# Editing a minibinder against an Oceanobacillus sigma factor

Our target was an RNA polymerase sigma factor from Oceanobacillus.

Target sequence: MELAERIRQQNEEAYIETMQLYGEYLTRTAFLLLKDYQLSQEIVQDTFLNAFQKIHQLENPDRLKAWLTTILLNHCRSIMRKAALKNVFPSSNDKLENSIDSNPTPEDNILGTERNLVLAHAIQQLPYKYREVIILYYYNDLAIAEISHLTKIKESTIKSRLKRGRNSLKGVLTSTGNGGGIG

Starting binder: HRRSSFSAFLIEASRAIKAEISRLMIPLLAGGADNEEEEDRLIRQLIKAYRILDALEAALARQ

Modelled complex:
Amino acid sequence: MELAERIRQQNEEAYIETMQLYGEYLTRTAFLLLKDYQLSQEIVQDTFLNAFQKIHQLENPDRLKAWLTTILLNHCRSIMRKAALKNVFPSSNDKLENSIDSNPTPEDNILGTERNLVLAHAIQQLPYKYREVIILYYYNDLAIAEISHLTKIKESTIKSRLKRGRNSLKGVLTSTGNGGGIG
Amino acid sequence: HRRSSFSAFLIEASRAIKAEISRLMIPLLAGGADNEEEEDRLIRQLIKAYRILDALEAALARQ
């Protein structure tokens, strides 16, 4: 029986299997977008809860990962929109602190190395719309057509954002001095 | 002794990956925007290398 069908039957083992299969992927995606590990864990939990309650909307079981990714992205965009509107980041629940400001965060130290954070830091300095497509394309290995389907953004726009994102990423990587310090 | 040997292996692997990252950065920054296919390939390899480095350094931290 397909995992999605077992979820429709409220099978607790299927919930656990789904979280084990996709939890790390969703958490990494959220962290790269939001820079806040605790908030990312909360959003991933909300993503699974929303998905399990709305599983009847998923017509093709083979699209469960893409569907979960869409739900996650909607939550992330909602948080980023609210933070931008108020120009204040929440500090306790759904809020973002100055993690968007590219300042180092405690989550950077939780990962255990500053060198591992060079690329994550560089990506997190990009405007959100470039950051999103860079992560989906390069970290999550989605084809442009797949990104278009799950984001509802035209492929030509995704290609343009990837080009601009690559240029911005190169600029950030050059300015960090890590190119000279890596060798 | 074994932990020391494993840590030494992780350190050397980390150095090799850092060297690969440095090698990838040169053509990426010099190649310009006109060759999107080459930029795409280089950035993909660069991200893979950083993900490997992340795993190696996490393993070192557990030592």
């Amino acid at each position: 029986m397909e995992l999605a069908e077992r979820i429709r039957q409220q099978n607790e083992e299927a919930y656990i299997e789904t979280m084990q299969l996709y939890g790390e992927y969703l958490t990494r995606t959220a962290f790269l977008l939001l820079k806040d590990y605790q908030l990312s864990q909360e959003i991933v939990q909300d993503t699974f809860l929303n998905a399990f309650q709305k599983i009847h909307q998923l017509e093709n079981p083979d699209r469960l990962k893409a569907w979960l990714t869409t739900i996650l992205l909607n939550h992330c965009r909602s948080i980023m929109r609210k933070a931008a509107l108020k120009n204040v980041f929440p500090s306790s629940n759904d809020k973002l602190e100055n993690s968007i400001d590219s300042n180092p965060t405690p989550e950077d130290n939780i990962l255990g190395t500053e060198r591992n954070l060079v690329l994550a830091h560089a990506i997190q300095q990009l405007p959100y719309k470039y950051r999103e497509v860079i992560i989906l394309y390069y970290y999550n290995d989605l084809a442009i057509a797949e990104i278009s389907h799950l984001t509802k953004i035209k492929e030509s726009t995704i290609k343009s954002r990837l080009k601009r994102g690559r240029n911005s990423l190169k600029g950030v990587l050059t300015s960090t001095g890590n190119g000279g310090g890596i060798g | 002794h074994r932990r020391s040997s494993f840590s030494a292996f992780l350190i050397e692997a980390s150095r090799a990956i850092k060297a690969e990252i440095s090698r990838l950065m040169i053509p990426l920054l010099a190649g310009g925007a006109d060759n999107e296919e080459e930029e795409d390939r280089l950035i993909r390899q660069l991200i893979k290398a950083y993900r490997i480095l992340d795993a190696l350094e996490a393993a070192l931290a557990r030592q």

Every structure here was predicted, and every outcome was computed from those structures rather than measured.

## 1. I43D

Let's begin with the starting design as our reference and a single edit in its second helix, I43D. The mutant came out behind in the prediction. Ile43 had rested against the target's Tyr138 and Arg166; with aspartate, the binder could not be placed reliably. A nearby arginine might seem to welcome an acid, but burying that charge probably cost too much.

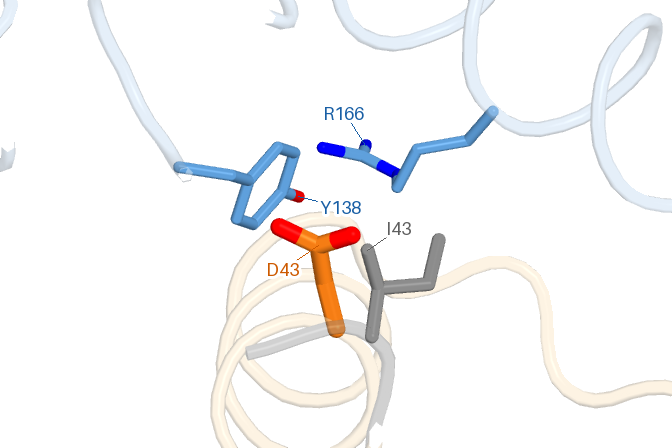
I43D laid onto the earlier design's pose, with the old side chain gray, the new one orange, and target residues Tyr138 and Arg166 blue. In every panel, a dashed line is a polar contact in that particular model; the text goes by what most predictions agree on, which may be fewer bonds.

## 2. I21M

Over in the first helix came I21M. The modelled interface improved, making this mutant the reference. Ile21 had touched the target's Ile182, whereas Met21 met its Leu119. The whole binder shifted, bringing Tyr50 against target Leu32 and Tyr139 and separating Arg51 from the like charge of target Arg28. The benefit may have come from that rearrangement as much as from the flexible methionine itself.

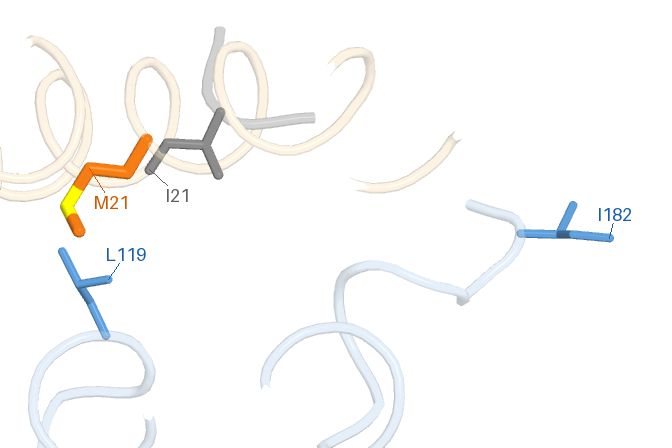
I21M, with target residues Leu119 and Ile182.

## 3. E36L, I47V, Y50F

Next, E36L, I47V and Y50F arrived together in the second helix, and the mutant ranked lower. Glu36 had formed a salt bridge with target Arg166, Ile47 had leaned on target Tyr138 and Tyr139, and Tyr50 had covered a patch around target Leu119. With a charge, a methylene and a hydroxyl removed, no dependable arrangement emerged, and we could not single out a culprit.

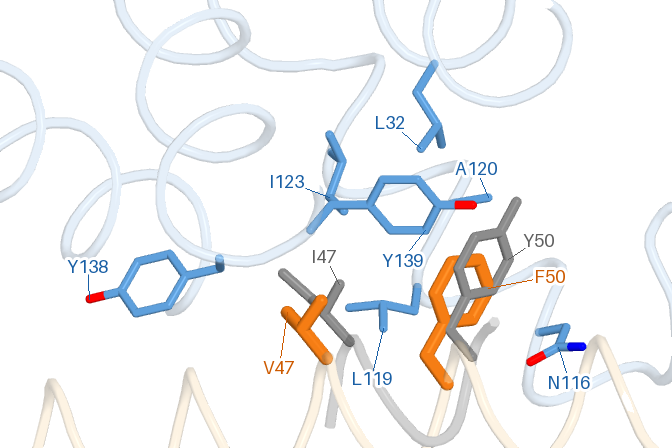
Y50F and I47V, with target residues including Leu32, Leu119, Tyr138 and Tyr139.

## 4. K18N, L28F, I47L

K18N, L28F and I47L spanned both helices. This mutant ranked about level with the reference and was not kept. Asn18 traded a glancing contact with target Glu114 for Thr113. Phe28 retained target Lys170 and added Leu173, while Leu47 exchanged target Tyr139 for Leu119 and Ile123. However, the binder's Leu46 and Tyr50 both let go of Leu119, so gains and losses may have cancelled.

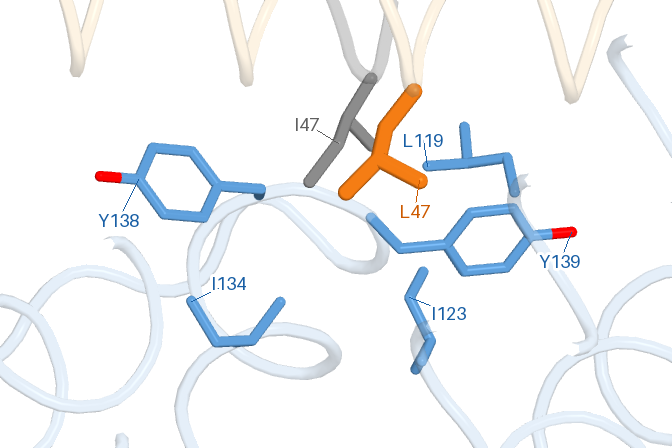
I47L, with target residues Leu119, Ile123, Ile134, Tyr138 and Tyr139.

## 5. D40L, I43L

Now consider D40L and I43L, a turn apart in the second helix. The mutant scored far below the reference. Asp40 had hydrogen-bonded to target Tyr138, and Ile43 had pressed against the same residue; afterwards, the binder's placement was uncertain. Leucine could neither supply that bond nor copy isoleucine's branching, and either difference might have mattered.

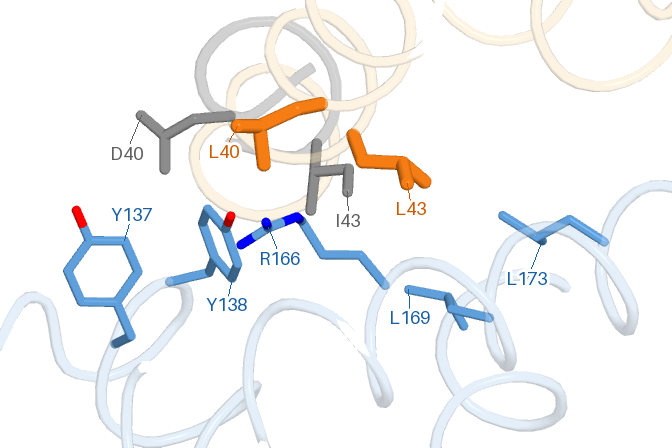
I43L and D40L, with target residues including Tyr137, Tyr138 and Arg166.

## 6. L46F

L46F put a ring midway along the second helix, and the modelled interface deteriorated sharply. Leu46 had sat against the target's Leu119, but the mutant found no convincing way to dock. Both side chains were hydrophobic, so the likelier trouble was the bulk and flat shape of phenylalanine.

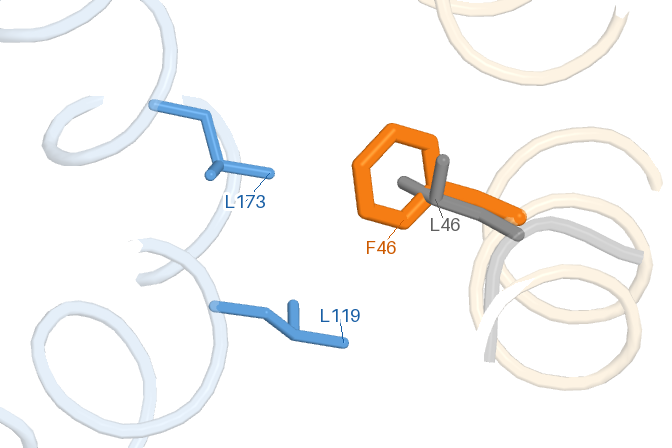
L46F, with target residues Leu119 and Leu173.

## 7. L46G

What about removing that side chain with L46G? This mutant also ranked far lower. Glycine had nothing to offer target Leu119 and tends to loosen helices, and again the complex was poorly defined. Taken together, the two mutants suggested that position 46 needed something close to leucine in size and shape.

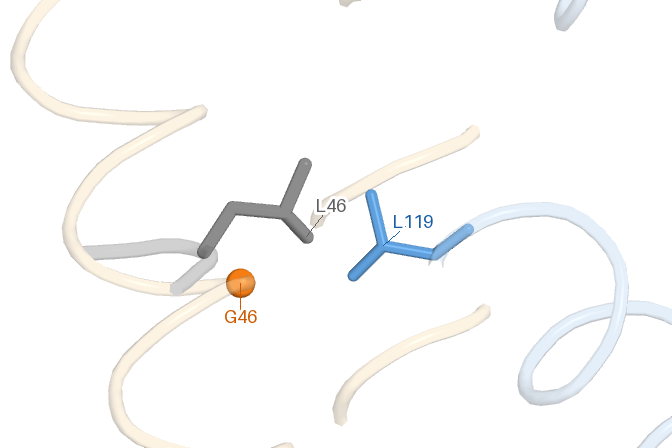
L46G, with target residue Leu119.

## 8. D54H

Further along the helix, D54H came out ahead in the prediction and became the reference. Asp54 had made a salt bridge with the target's Arg28. His54 stayed against that arginine and hydrogen-bonded to it, and the binder's Tyr50 now reached it too. Notice that a salt bridge was expendable here, perhaps because rings can lie comfortably against arginine's flat end.

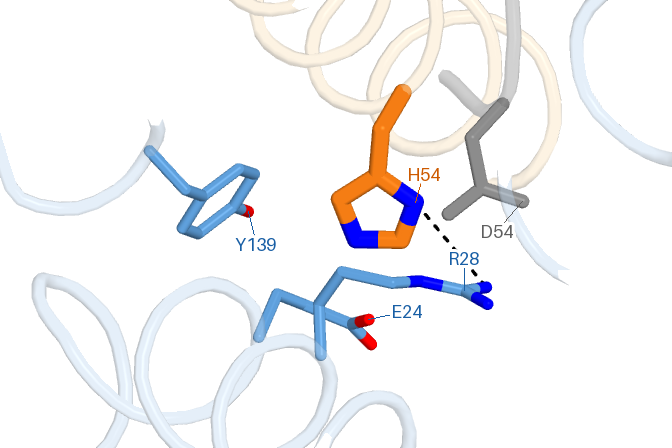
D54H, with target residues Glu24, Arg28 and Tyr139.

## 9. L28D

Back in the first helix, L28D underperformed badly in silico. Leu28 had lain against the target's Lys170, yet Asp28 made no lasting contact at all. Its neighbor Leu29 slid from target Leu173 to Lys170, and the binder's Asp40 lost its salt bridge to target Arg166. Remember that lysine has a long hydrocarbon stem, which was probably what leucine had been using.

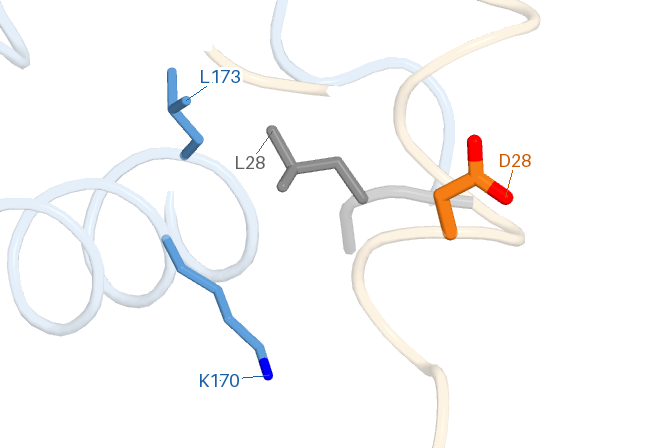
L28D, with target residues Lys170 and Leu173.

## 10. D40E

D40E lengthened an acid in the second helix by one carbon. The mutant scored below the reference. Glu40 preserved the hydrogen bond to target Tyr138 and touched target Arg166, but the salt bridge with that arginine was gone. The shorter aspartate apparently held its charge where it could serve both partners.

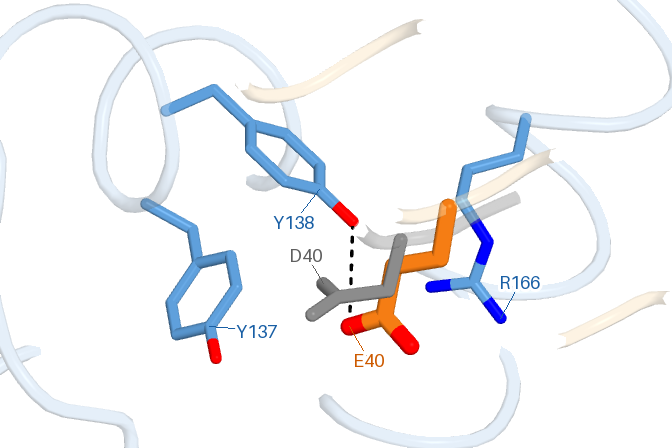
D40E, with target residues Tyr137, Tyr138 and Arg166.

## 11. S22E, L53T, R62Y

With S22E in the first helix and L53T and R62Y in the second, the modelled interface deteriorated. Glu22 gave up serine's hydrogen bond to target Arg115. Thr53 hydrogen-bonded to target Asn116, where leucine had simply rested, and position 62 stayed off the interface. The binder's Asp40 again lost its pairing with target Arg166, which may have contributed, though we could not tell which edit was responsible.

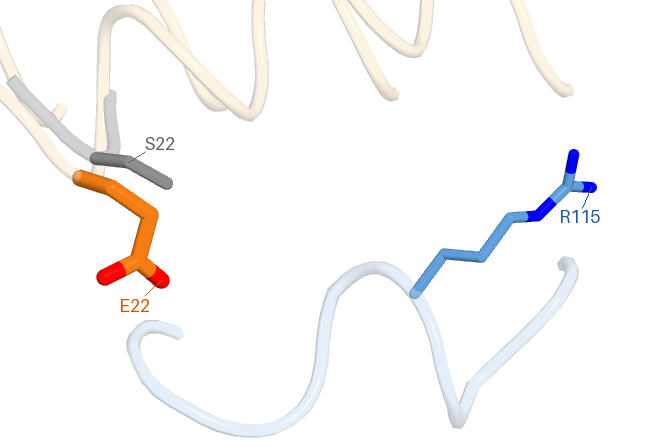
S22E, with target residue Arg115.

## 12. R44L, R62K

R44L and R62K, both in the second helix, came out far behind in the prediction. Arg44 had hydrogen-bonded to the target's Tyr137, lain against its Tyr138 and paired with its Asp141. The mutant had no trustworthy docked structure. Since Arg62 had no regular partner, losing Arg44's polar reach was the likelier cause, although that edit was not tested alone.

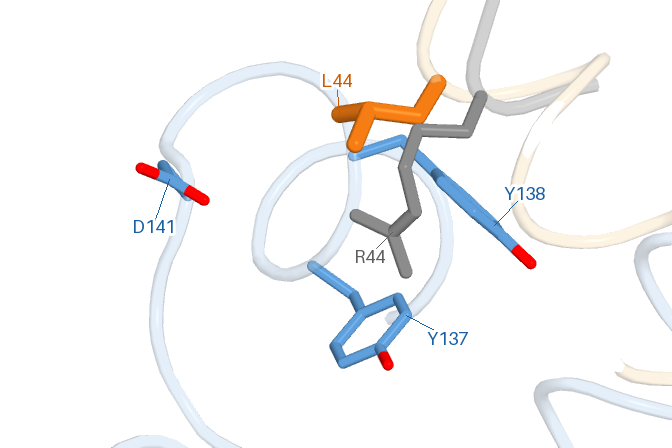
R44L, with target residues Tyr137, Tyr138 and Asp141.

## 13. I47V

Then I47V returned, this time by itself, and ranked far lower than the reference. Like isoleucine, valine touched target Tyr138 and Tyr139, so the local contacts explained little. Further along, though, the binder's Tyr50 lost target Arg28 and Leu32, and His54 no longer rested on Arg28. Isoleucine's extra carbon may have helped seat that whole stretch of helix.

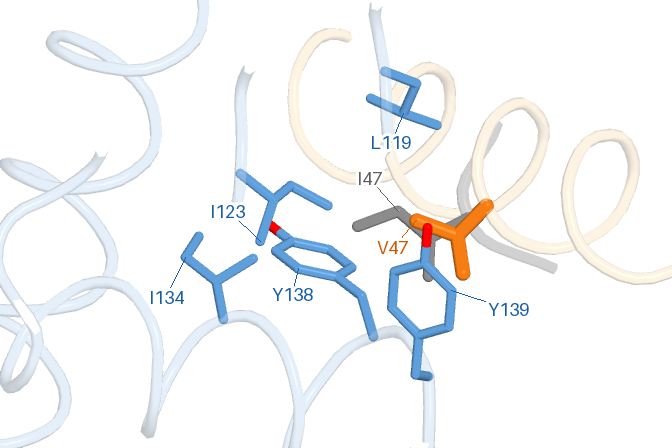
I47V, with target residues Leu119, Ile123, Ile134, Tyr138 and Tyr139.

## 14. L29V, E36D, A55E

L29V and E36D flanked the loop between the helices, and A55E came with them. This mutant outperformed the reference in silico and replaced it. Val29 kept target Leu173 and added Thr174, while Asp36 moved its salt bridge from target Arg166 to Lys163. Position 55 remained without a partner. The binder's Asp40 and Ile43 gained packing against target Arg166 and Leu169, respectively, suggesting a closer fit, but the credit belonged to the set.

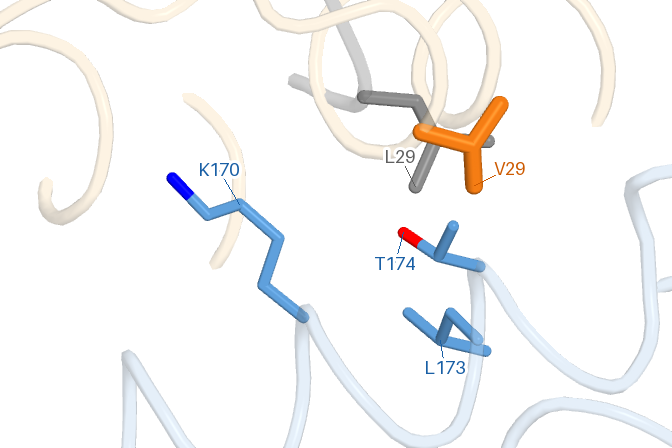
L29V, with target residues Lys170, Leu173 and Thr174.

## 15. L53H, A58D

Toward the end of the second helix, L53H and A58D left the ranking essentially unchanged, so the reference stayed. His53 added a hydrogen bond to target Asn116, which leucine had only touched. Unlike alanine, Asp58 reached the target, pairing with its Arg28 but also approaching its negatively charged Glu24. That repulsion may have offset the new attractions.

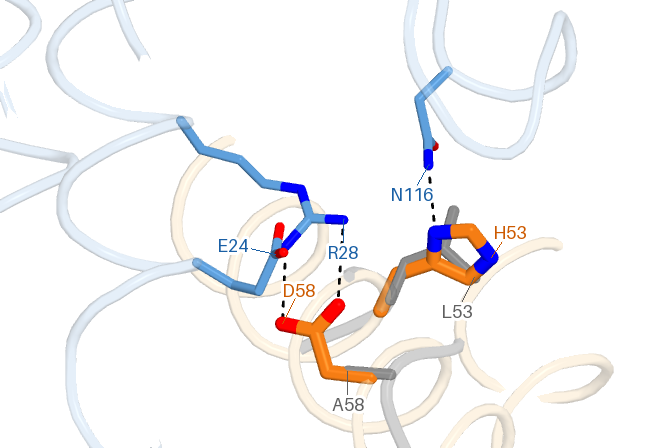
A58D and L53H, with target residues Glu24, Arg28 and Asn116.

## 16. S14R, Y50L

S14R and Y50L placed an edit in each helix. The mutant scored above the reference and took its place. Position 14 engaged the target neither before nor after. Leu50 kept the target's Leu119, Ala120 and Tyr139 while giving up its Arg28, Leu32 and Asn116, and the binder's His54 gained packing and a hydrogen bond with Tyr139. The smaller leucine may have made room for histidine, although a contribution from Arg14 could not be excluded.

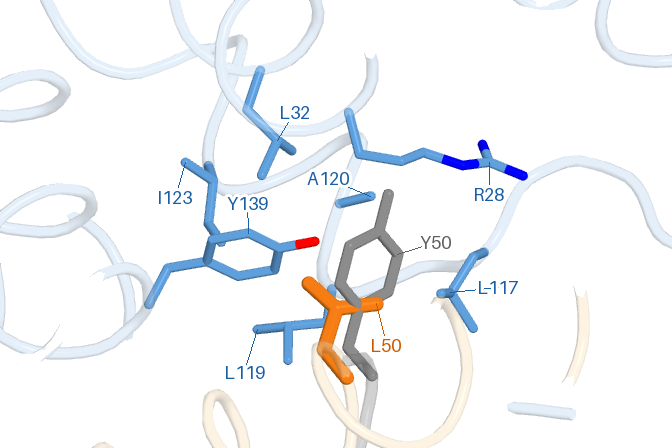
Y50L, with target residues including Arg28, Leu119, Ala120 and Tyr139.

## What this target wants from a binder

That last mutant was the best overall and ranked far higher than the start in the prediction. It carried S14R, I21M, L29V, E36D, Y50L, D54H and A55E.

Final binder: HRRSSFSAFLIEARRAIKAEMSRLMIPLVAGGADNDEEEDRLIRQLIKALRILHELEAALARQ

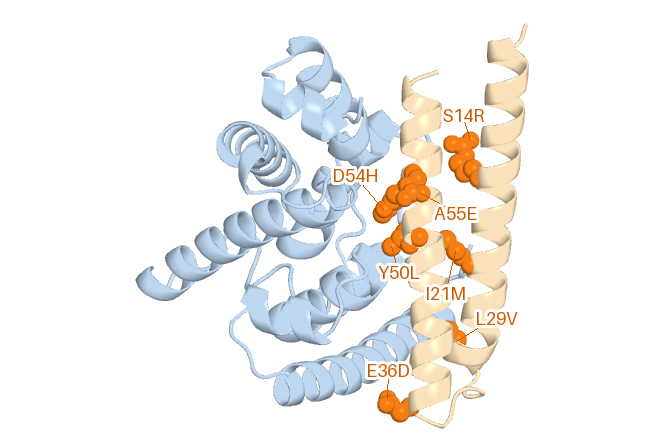
The whole final complex, with the target pale blue, the binder pale orange, and side chains that differ from the start as orange spheres.

So what should you take away? The predictions favored a carefully sized hydrophobic face. The binder's Met21, Met25, Leu46 and Leu50 gathered around target Leu119, while its Ile43 and Ile47 lay against target Tyr138. Near the loop, the binder's Leu28 and Val29 offered nonpolar surface to target Lys170 and Leu173.

Around that face, the predictions favored polar groups with a particular reach: a short acid at 40 for target Tyr138 and Arg166, arginine at 44 for target Tyr137, and histidine at 54 for target Arg28 and Tyr139. Acids at 36 and 39 complemented the target's basic patch of Lys163, Arg166 and Lys170.

They disfavored aspartate at 28 or 43, even with a positive charge nearby, along with phenylalanine or glycine at 46, valine at 47 and glutamate at 40. At those last two positions, a difference of one carbon was enough to weaken the predicted interface.